The target is CMH81_03230, a UPF0235 family protein from Nitrospirales. The site lies across its strands and neighboring loops, with helical residues also contributing, and it mixes nonpolar side chains with charged ones.

Target sequence: MGRPLVATSQNSTIVTVRVLPRSSHDKICGVVDGIIRLRVSAPPVDGKANARCITLLSKELGIPVSAVQIMRGERSRVKLLRIQGMSEHEIFTKLE

The binder is a nanobody of 118 residues, numbered sequentially rather than by an antibody convention.

Starting design: QVQLQESGGGLVQAGGSLRLSCAASGYGFSARGMGWYRQAPGKEREFVAAIDIFRSTNYADSVKGRFTISRDNAKNTVYLQMNSLKPEDTAVYYCAAKRGSAEEYDYWGQGTQVTVSS

All structures and binding effects here are computed, and none is an experimental measurement. Substitutions always refer to the binder, and each variant is made from the best design so far and compared with it.

The first variant is S30T, in CDR1, where the serine only grazes target R18 and V78. It ranks about level with the starting design, which stays in place. The threonine hydrogen-bonds to target R18, and binder S101 gains a bond to the backbone of target I14, but these bring no net benefit.

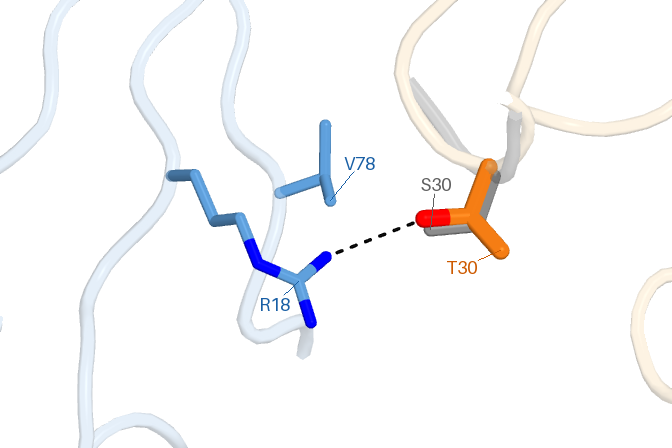
S30T beside target R18 and V78, with the old side chain gray, the new one orange and target residues blue, as in all close-ups. Each close-up shows one of several predicted models, with close polar atoms joined by dashes; the description keeps to bonds found in a majority of the models.

D52N changes a CDR2 aspartate that forms a salt bridge with target R72. Predicted binding is weaker, and the variant has no reliable placement on the target. Asparagine is nearly the same shape as aspartate but neutral, which suggests that the charge matters.

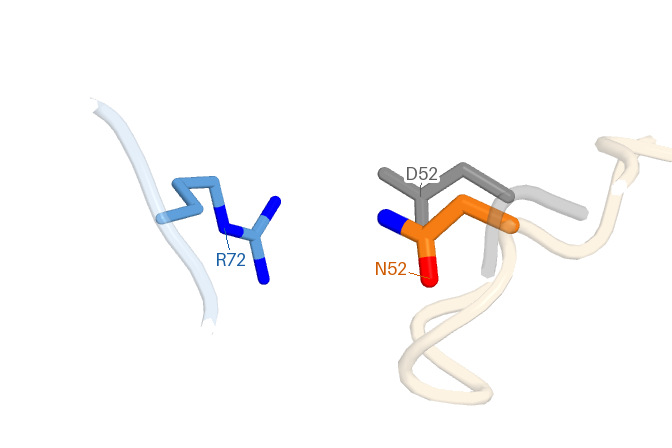
D52N with target R72.

Also in CDR2, F54L replaces a phenylalanine resting against target R72, G73 and L80. This variant ranks far lower, and its pose is uncertain. Leucine is still hydrophobic, so the likely loss is the broad, flat ring, which can lie against an arginine and the exposed backbone of a glycine.

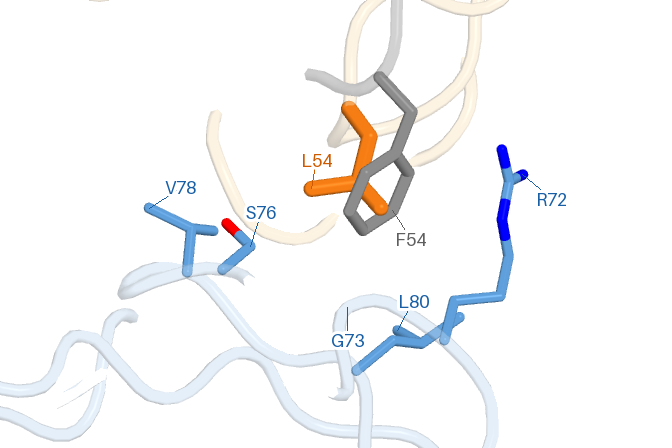
F54L among target R72, G73, S76, V78 and L80.

S30R/D52E/Y107T alters the serine near target R18 and V78, the aspartate paired with target R72, and a CDR3 tyrosine that packs against and hydrogen-bonds to target D33. Predicted binding is much weaker, with no dependable pose. R30 would bring positive charge toward target R18, and glutamate may be too long for the bridge, but the effects cannot be separated.

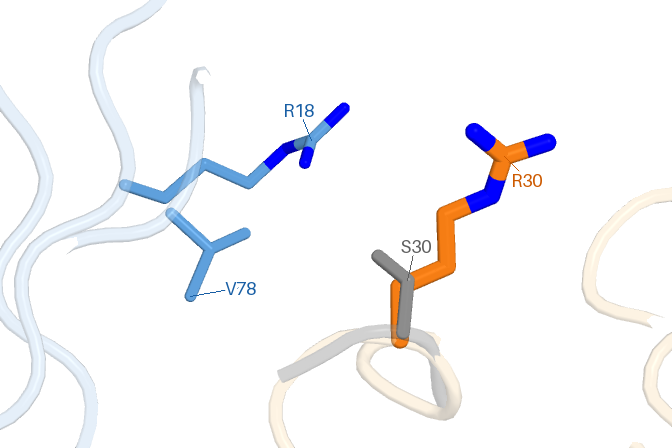
S30R near target R18 and V78, overlaid on the earlier design's pose.

S101A/D106A lies in CDR3. S101 packs against target I14 and V15 and hydrogen-bonds to T16, while D106 has no lasting contact. The variant ranks higher and becomes the best design so far. A101 keeps the packing and bonds to target T16 through its backbone, so the hydroxyl appears dispensable. A106 makes no steady contact, and binder R99 switches its salt bridge from target D33 to E88. Alanine may suit the nonpolar patch, or losing D106 may help near an acidic loop; either could account for the gain.

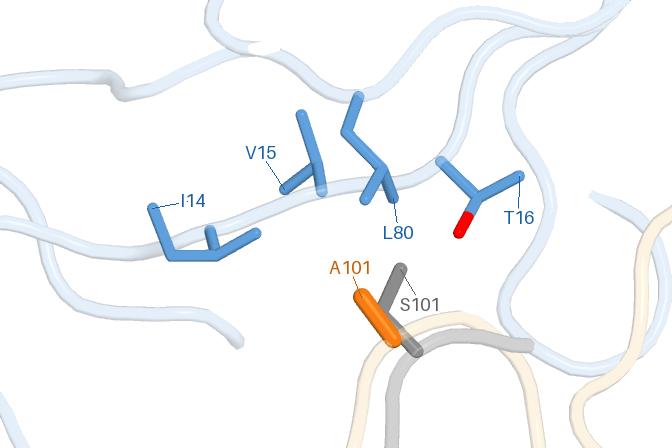
S101A with target I14, V15, T16 and L80.

A31R/G100Q/A101F enlarges three small residues. A31 sits against target I35 and V78, G100 brushes target T16 and D33 through I35, and A101 meets target I14, V15 and T16. The ranking falls sharply, and no convincing complex emerges. Crowding is a plausible cause, though no single position can be blamed.

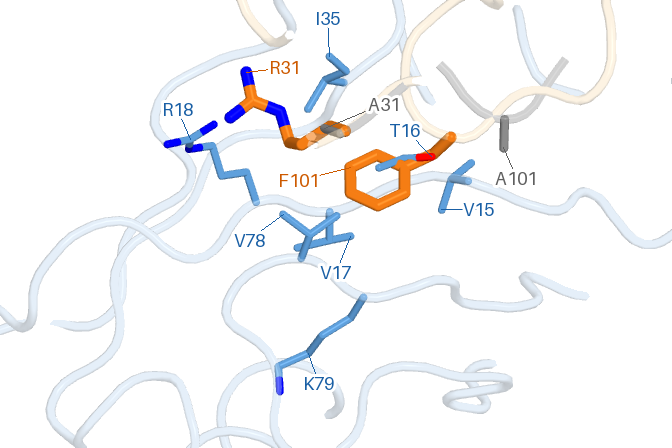
A101F and A31R near target V15, T16, R18, I35 and V78, overlaid on the earlier pose.

D52Q/F54Q/Y107K replaces the partner of target R72, the ring on target R72, G73 and L80, and the tyrosine at target D33. It ranks far lower and has no settled pose. This fits the earlier results, since removing either the charge at 52 or the ring at 54 is already costly.

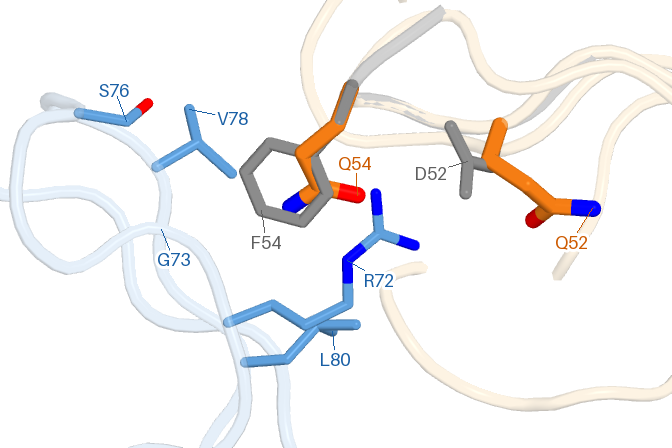
F54Q and D52Q near target R72, G73 and L80, overlaid on the earlier pose.

D52Q/F54W/R99H changes the same CDR2 pair, along with the arginine that lies against target D33 and bridges to E88. Predicted binding is much weaker, and the placement is unreliable. Tryptophan keeps an aromatic ring, but with both salt-bridging side chains replaced, it cannot be judged on its own.

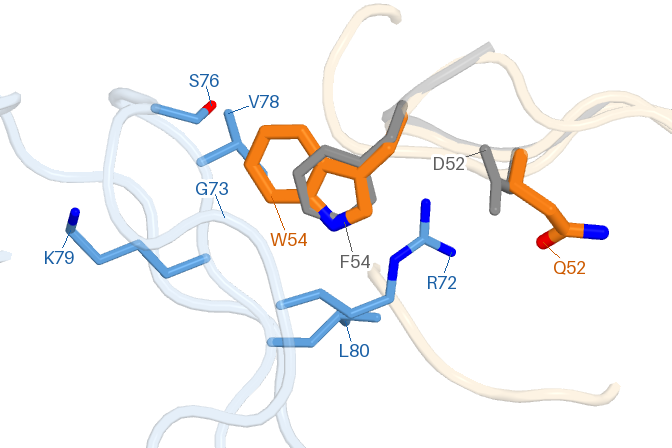
F54W and D52Q near target R72, G73, V78 and L80, overlaid on the earlier pose.

In S30W/F54E, the serine, now hydrogen-bonded to target R18, changes together with the ring on target R72, G73 and L80. The variant ranks far lower, without a credible pose. Glutamate might pair with R72 but cannot reproduce the ring's packing, and tryptophan may be too bulky at 30.

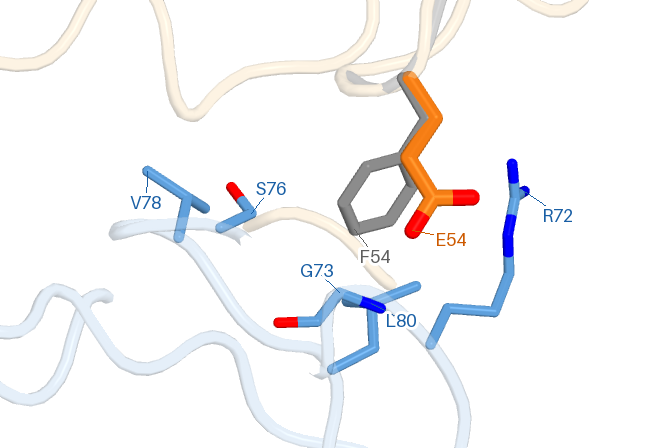
F54E near target R72, G73 and L80, overlaid on the earlier pose.

S30D changes only that serine bonded to target R18. Predicted binding is stronger, and this becomes the best design so far. D30 forms a salt bridge with R18, while binder R99 returns from target E88 to D33. Since threonine's neutral hydrogen bond made no difference, complementary charge is the likely benefit.

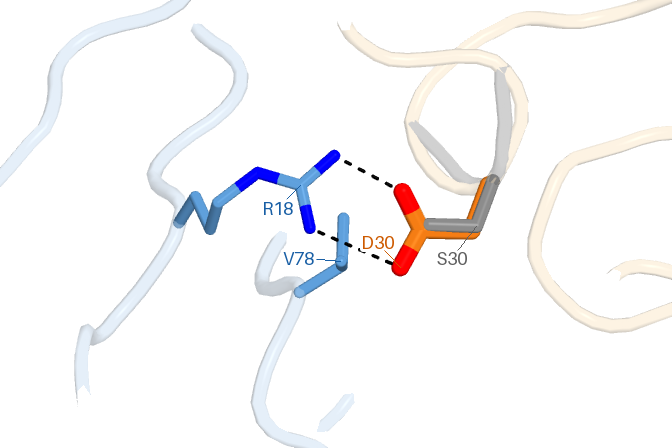
S30D with target R18 and V78.

R32Y/R99Y replaces two arginines, in CDR1 and CDR3, that each pack against target D33 and form a salt bridge with it. The result ranks far lower, with no trustworthy pose. Losing both positive charges, or fitting two rings around the same loop, may be more than the interface tolerates.

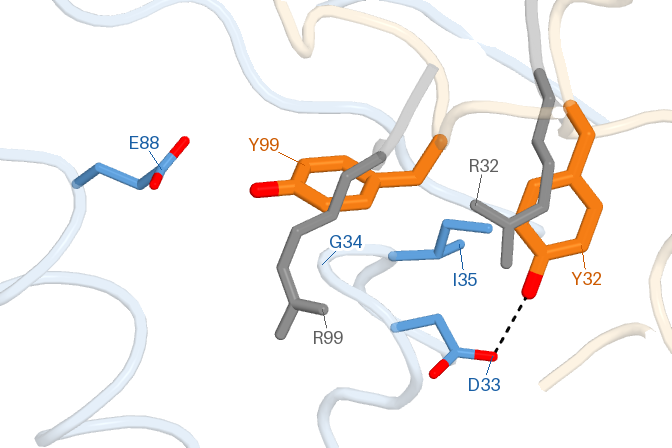
R99Y and R32Y with target D33, G34, I35 and E88.

I53V/A101L shortens a CDR2 isoleucine in light contact with target T16 and V78 and enlarges the alanine at target I14, V15 and T16. Predicted binding is weaker. V53 packs against target V78, and L101 touches target V15, E88 and F92 but loses the I14 contact and the backbone bond to T16. Binder R99 also loses its bridge to target D33. Leucine may push CDR3 off the strand, although the valine could contribute to the drop.

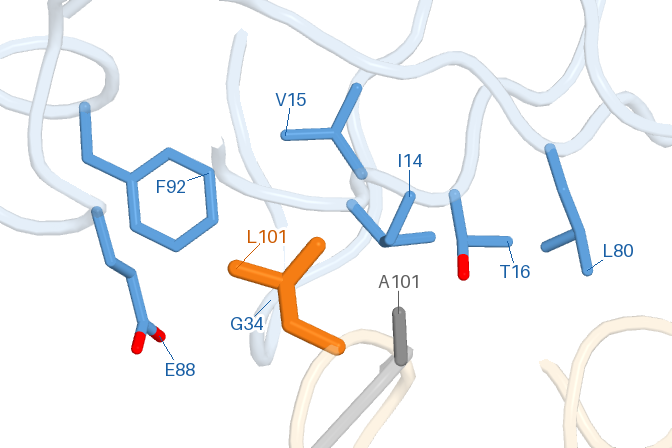
A101L among target I14, V15, T16, E88 and F92.

D30N/G100E changes the aspartate paired with target R18 and the glycine skimming target T16 and D33 through I35. It ranks much lower, and its position on the target is uncertain. Asparagine gives up the salt bridge, while glutamate would add bulk and negative charge near target D33; either could hurt.

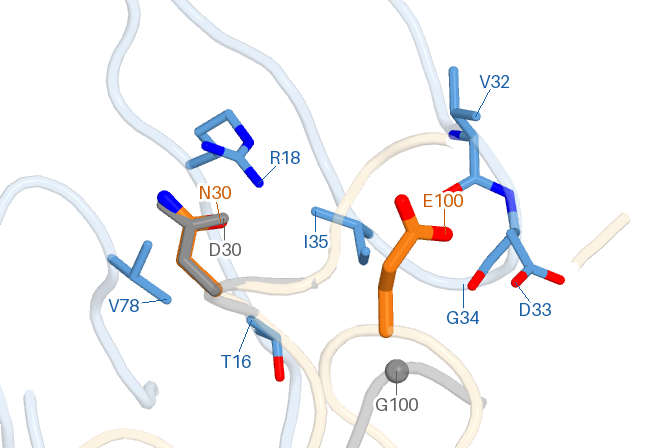
G100E and D30N near target T16, R18, D33 and I35, overlaid on the earlier pose.

Y107G removes the tyrosine that packs against and hydrogen-bonds to target D33. The variant ranks lower. Glycine makes no steady contact, binder R32 now touches target I35, and binder R99 moves from target D33 to E88. Binder E104 also comes close to target E88, so repulsion between the acids may add to the cost of the missing ring.

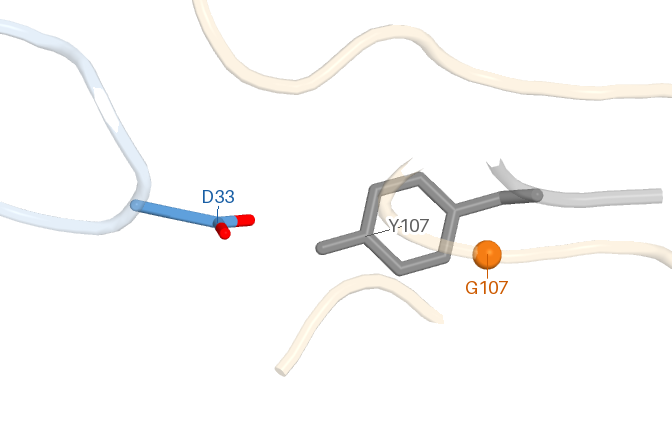
Y107G with target D33.

F54D/R99H replaces the ring on target R72, G73 and L80 and an arginine bridging to target D33. Predicted binding is weaker, though a pose is retained. D54 forms a salt bridge with target R72, and H99 packs against target D33 and G34, bonding to the backbone of G34. Binder R32 trades its salt bridge for a bond to the backbone of target D33, and binder Y107 loses its hydrogen bond. The new polar contacts apparently do not repay the lost packing and charge pairs.

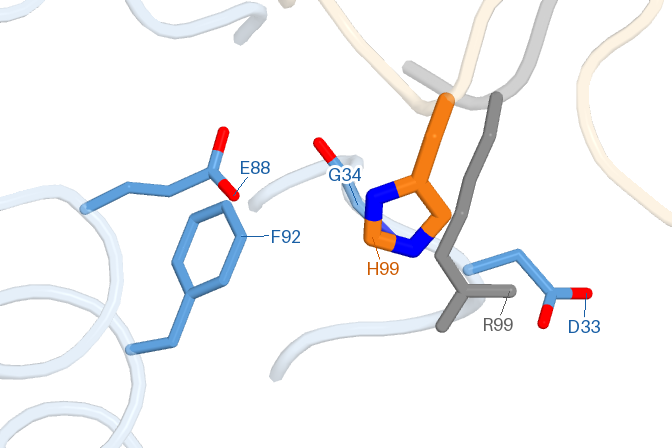
R99H with target D33, G34, E88 and F92.

R32Y/E104G/Y107G changes an arginine bridging to target D33, a glutamate with no steady contact, and the tyrosine bonded to D33. It ranks higher and takes over as the best design so far. Y32 hydrogen-bonds to target D33 and packs against D33 and I35, while neither glycine makes a lasting contact. The backbone of binder V2 bonds to target D33, and binder D30 adds a bridge to target R77 and packing on V78. Binder Y27 leaves target I35, and binder R99 loses its bridge to D33.

Y107G alone ranks lower, so context matters. Y32 may take over the role of Y107, and E104G may remove the repulsion with target E88, but neither is tested alone. The earlier drop with R32Y/R99Y evidently does not rule out tyrosine at 32.

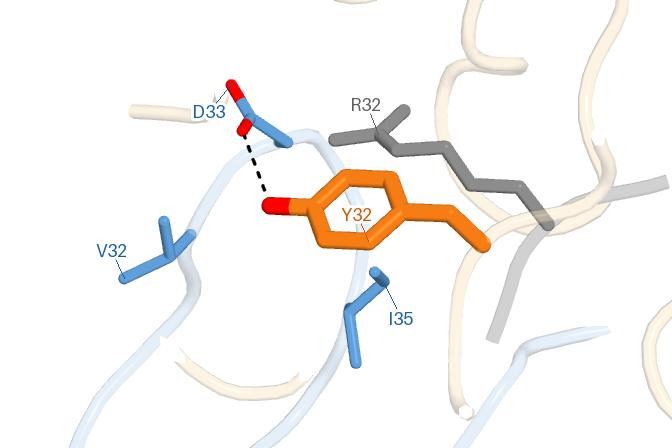
R32Y with target V32, D33 and I35.

D30G strips away the side chain that now bridges to target R18 and R77 and packs against V78. Predicted binding is far weaker, and no reliable pose remains. As a lone substitution, it gives good reason to regard this aspartate as an anchor.

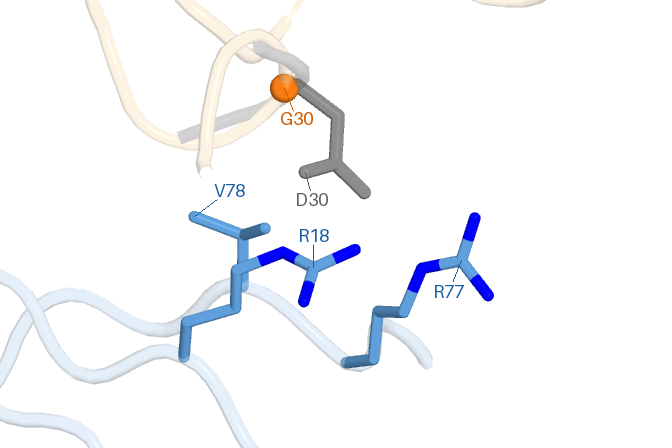
D30G near target R18, R77 and V78, overlaid on the earlier pose.

D52L puts a hydrophobic side chain in place of the aspartate paired with target R72. The variant ranks far lower and lacks a clear placement. Leucine offers neither charge nor hydrogen bonding, reinforcing the inference from D52N that this position needs its acid.

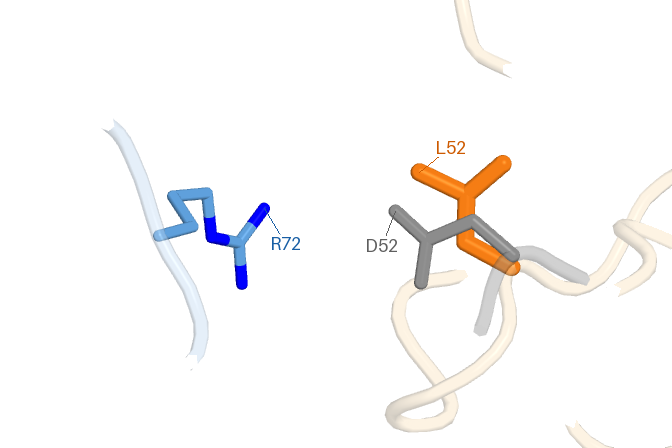
D52L near target R72, overlaid on the earlier pose.

G28T/A101Y changes a CDR1 glycine that grazes target R18 and the alanine at target I14, V15 and T16. Predicted binding is much weaker. T28 packs against target R18, and Y101 against target I14 and L80, without the V15 contact or the backbone bond to T16. As with leucine, bulk at 101 may dislodge the loop, though G28T could share the blame.

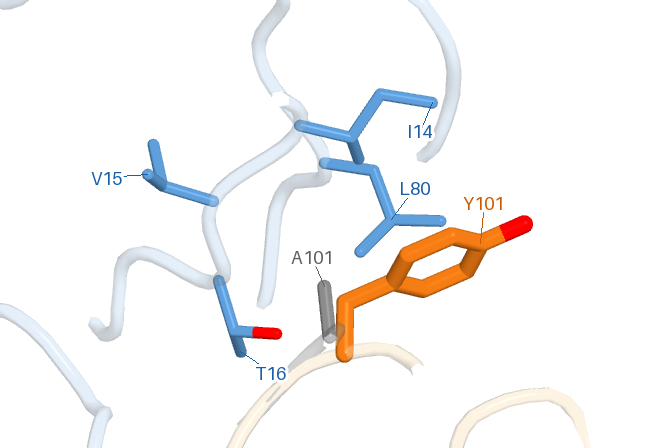
A101Y with target I14, V15, T16 and L80.

The best design overall carries S30D/R32Y/S101A/E104G/D106A/Y107G. It ranks far higher than the starting design, and its interface is predicted with confidence.

Final design: QVQLQESGGGLVQAGGSLRLSCAASGYGFDAYGMGWYRQAPGKEREFVAAIDIFRSTNYADSVKGRFTISRDNAKNTVYLQMNSLKPEDTAVYYCAAKRGAAEGYAGWGQGTQVTVSS

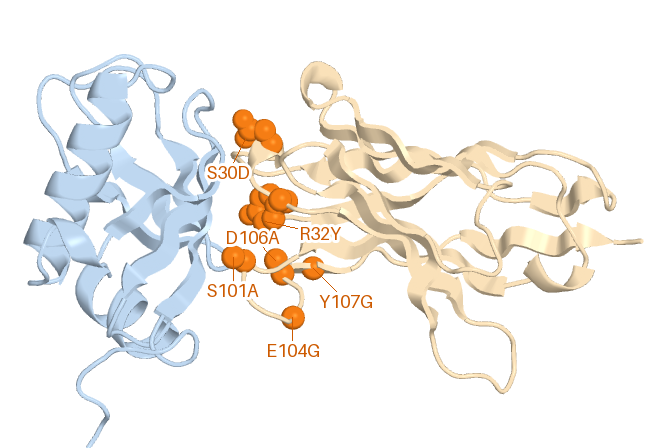
The final complex, with the target pale blue, the binder pale orange and side chains that differ from the start as orange spheres.

Against this target, the predictions favor short acidic side chains facing the arginines: binder D30 at target R18 and R77, and binder D52 at target R72. They also favor phenylalanine at 54, lying across target R72, G73 and L80. Single substitutions support all three choices. Binder A31 and I53 supply neighboring nonpolar contacts around target V78.

Around target D33, the favored arrangement has binder Y32 providing a hydrogen bond and packing, binder A106 lying against the aspartate, and binder V2 and G100 bonding through their backbones. Binder R99 reaches target E88. Small residues appear best at 100 and 101, where A101 packs against target I14 and V15 and keeps its backbone bonded to T16, though this evidence comes from combined substitutions.

The predictions argue against removing the acids at 30 and 52 or the ring at 54. More tentatively, they disfavor bulk at 31, 100 and 101, placing acids near target D33 or E88, and removing Y107 without compensating changes.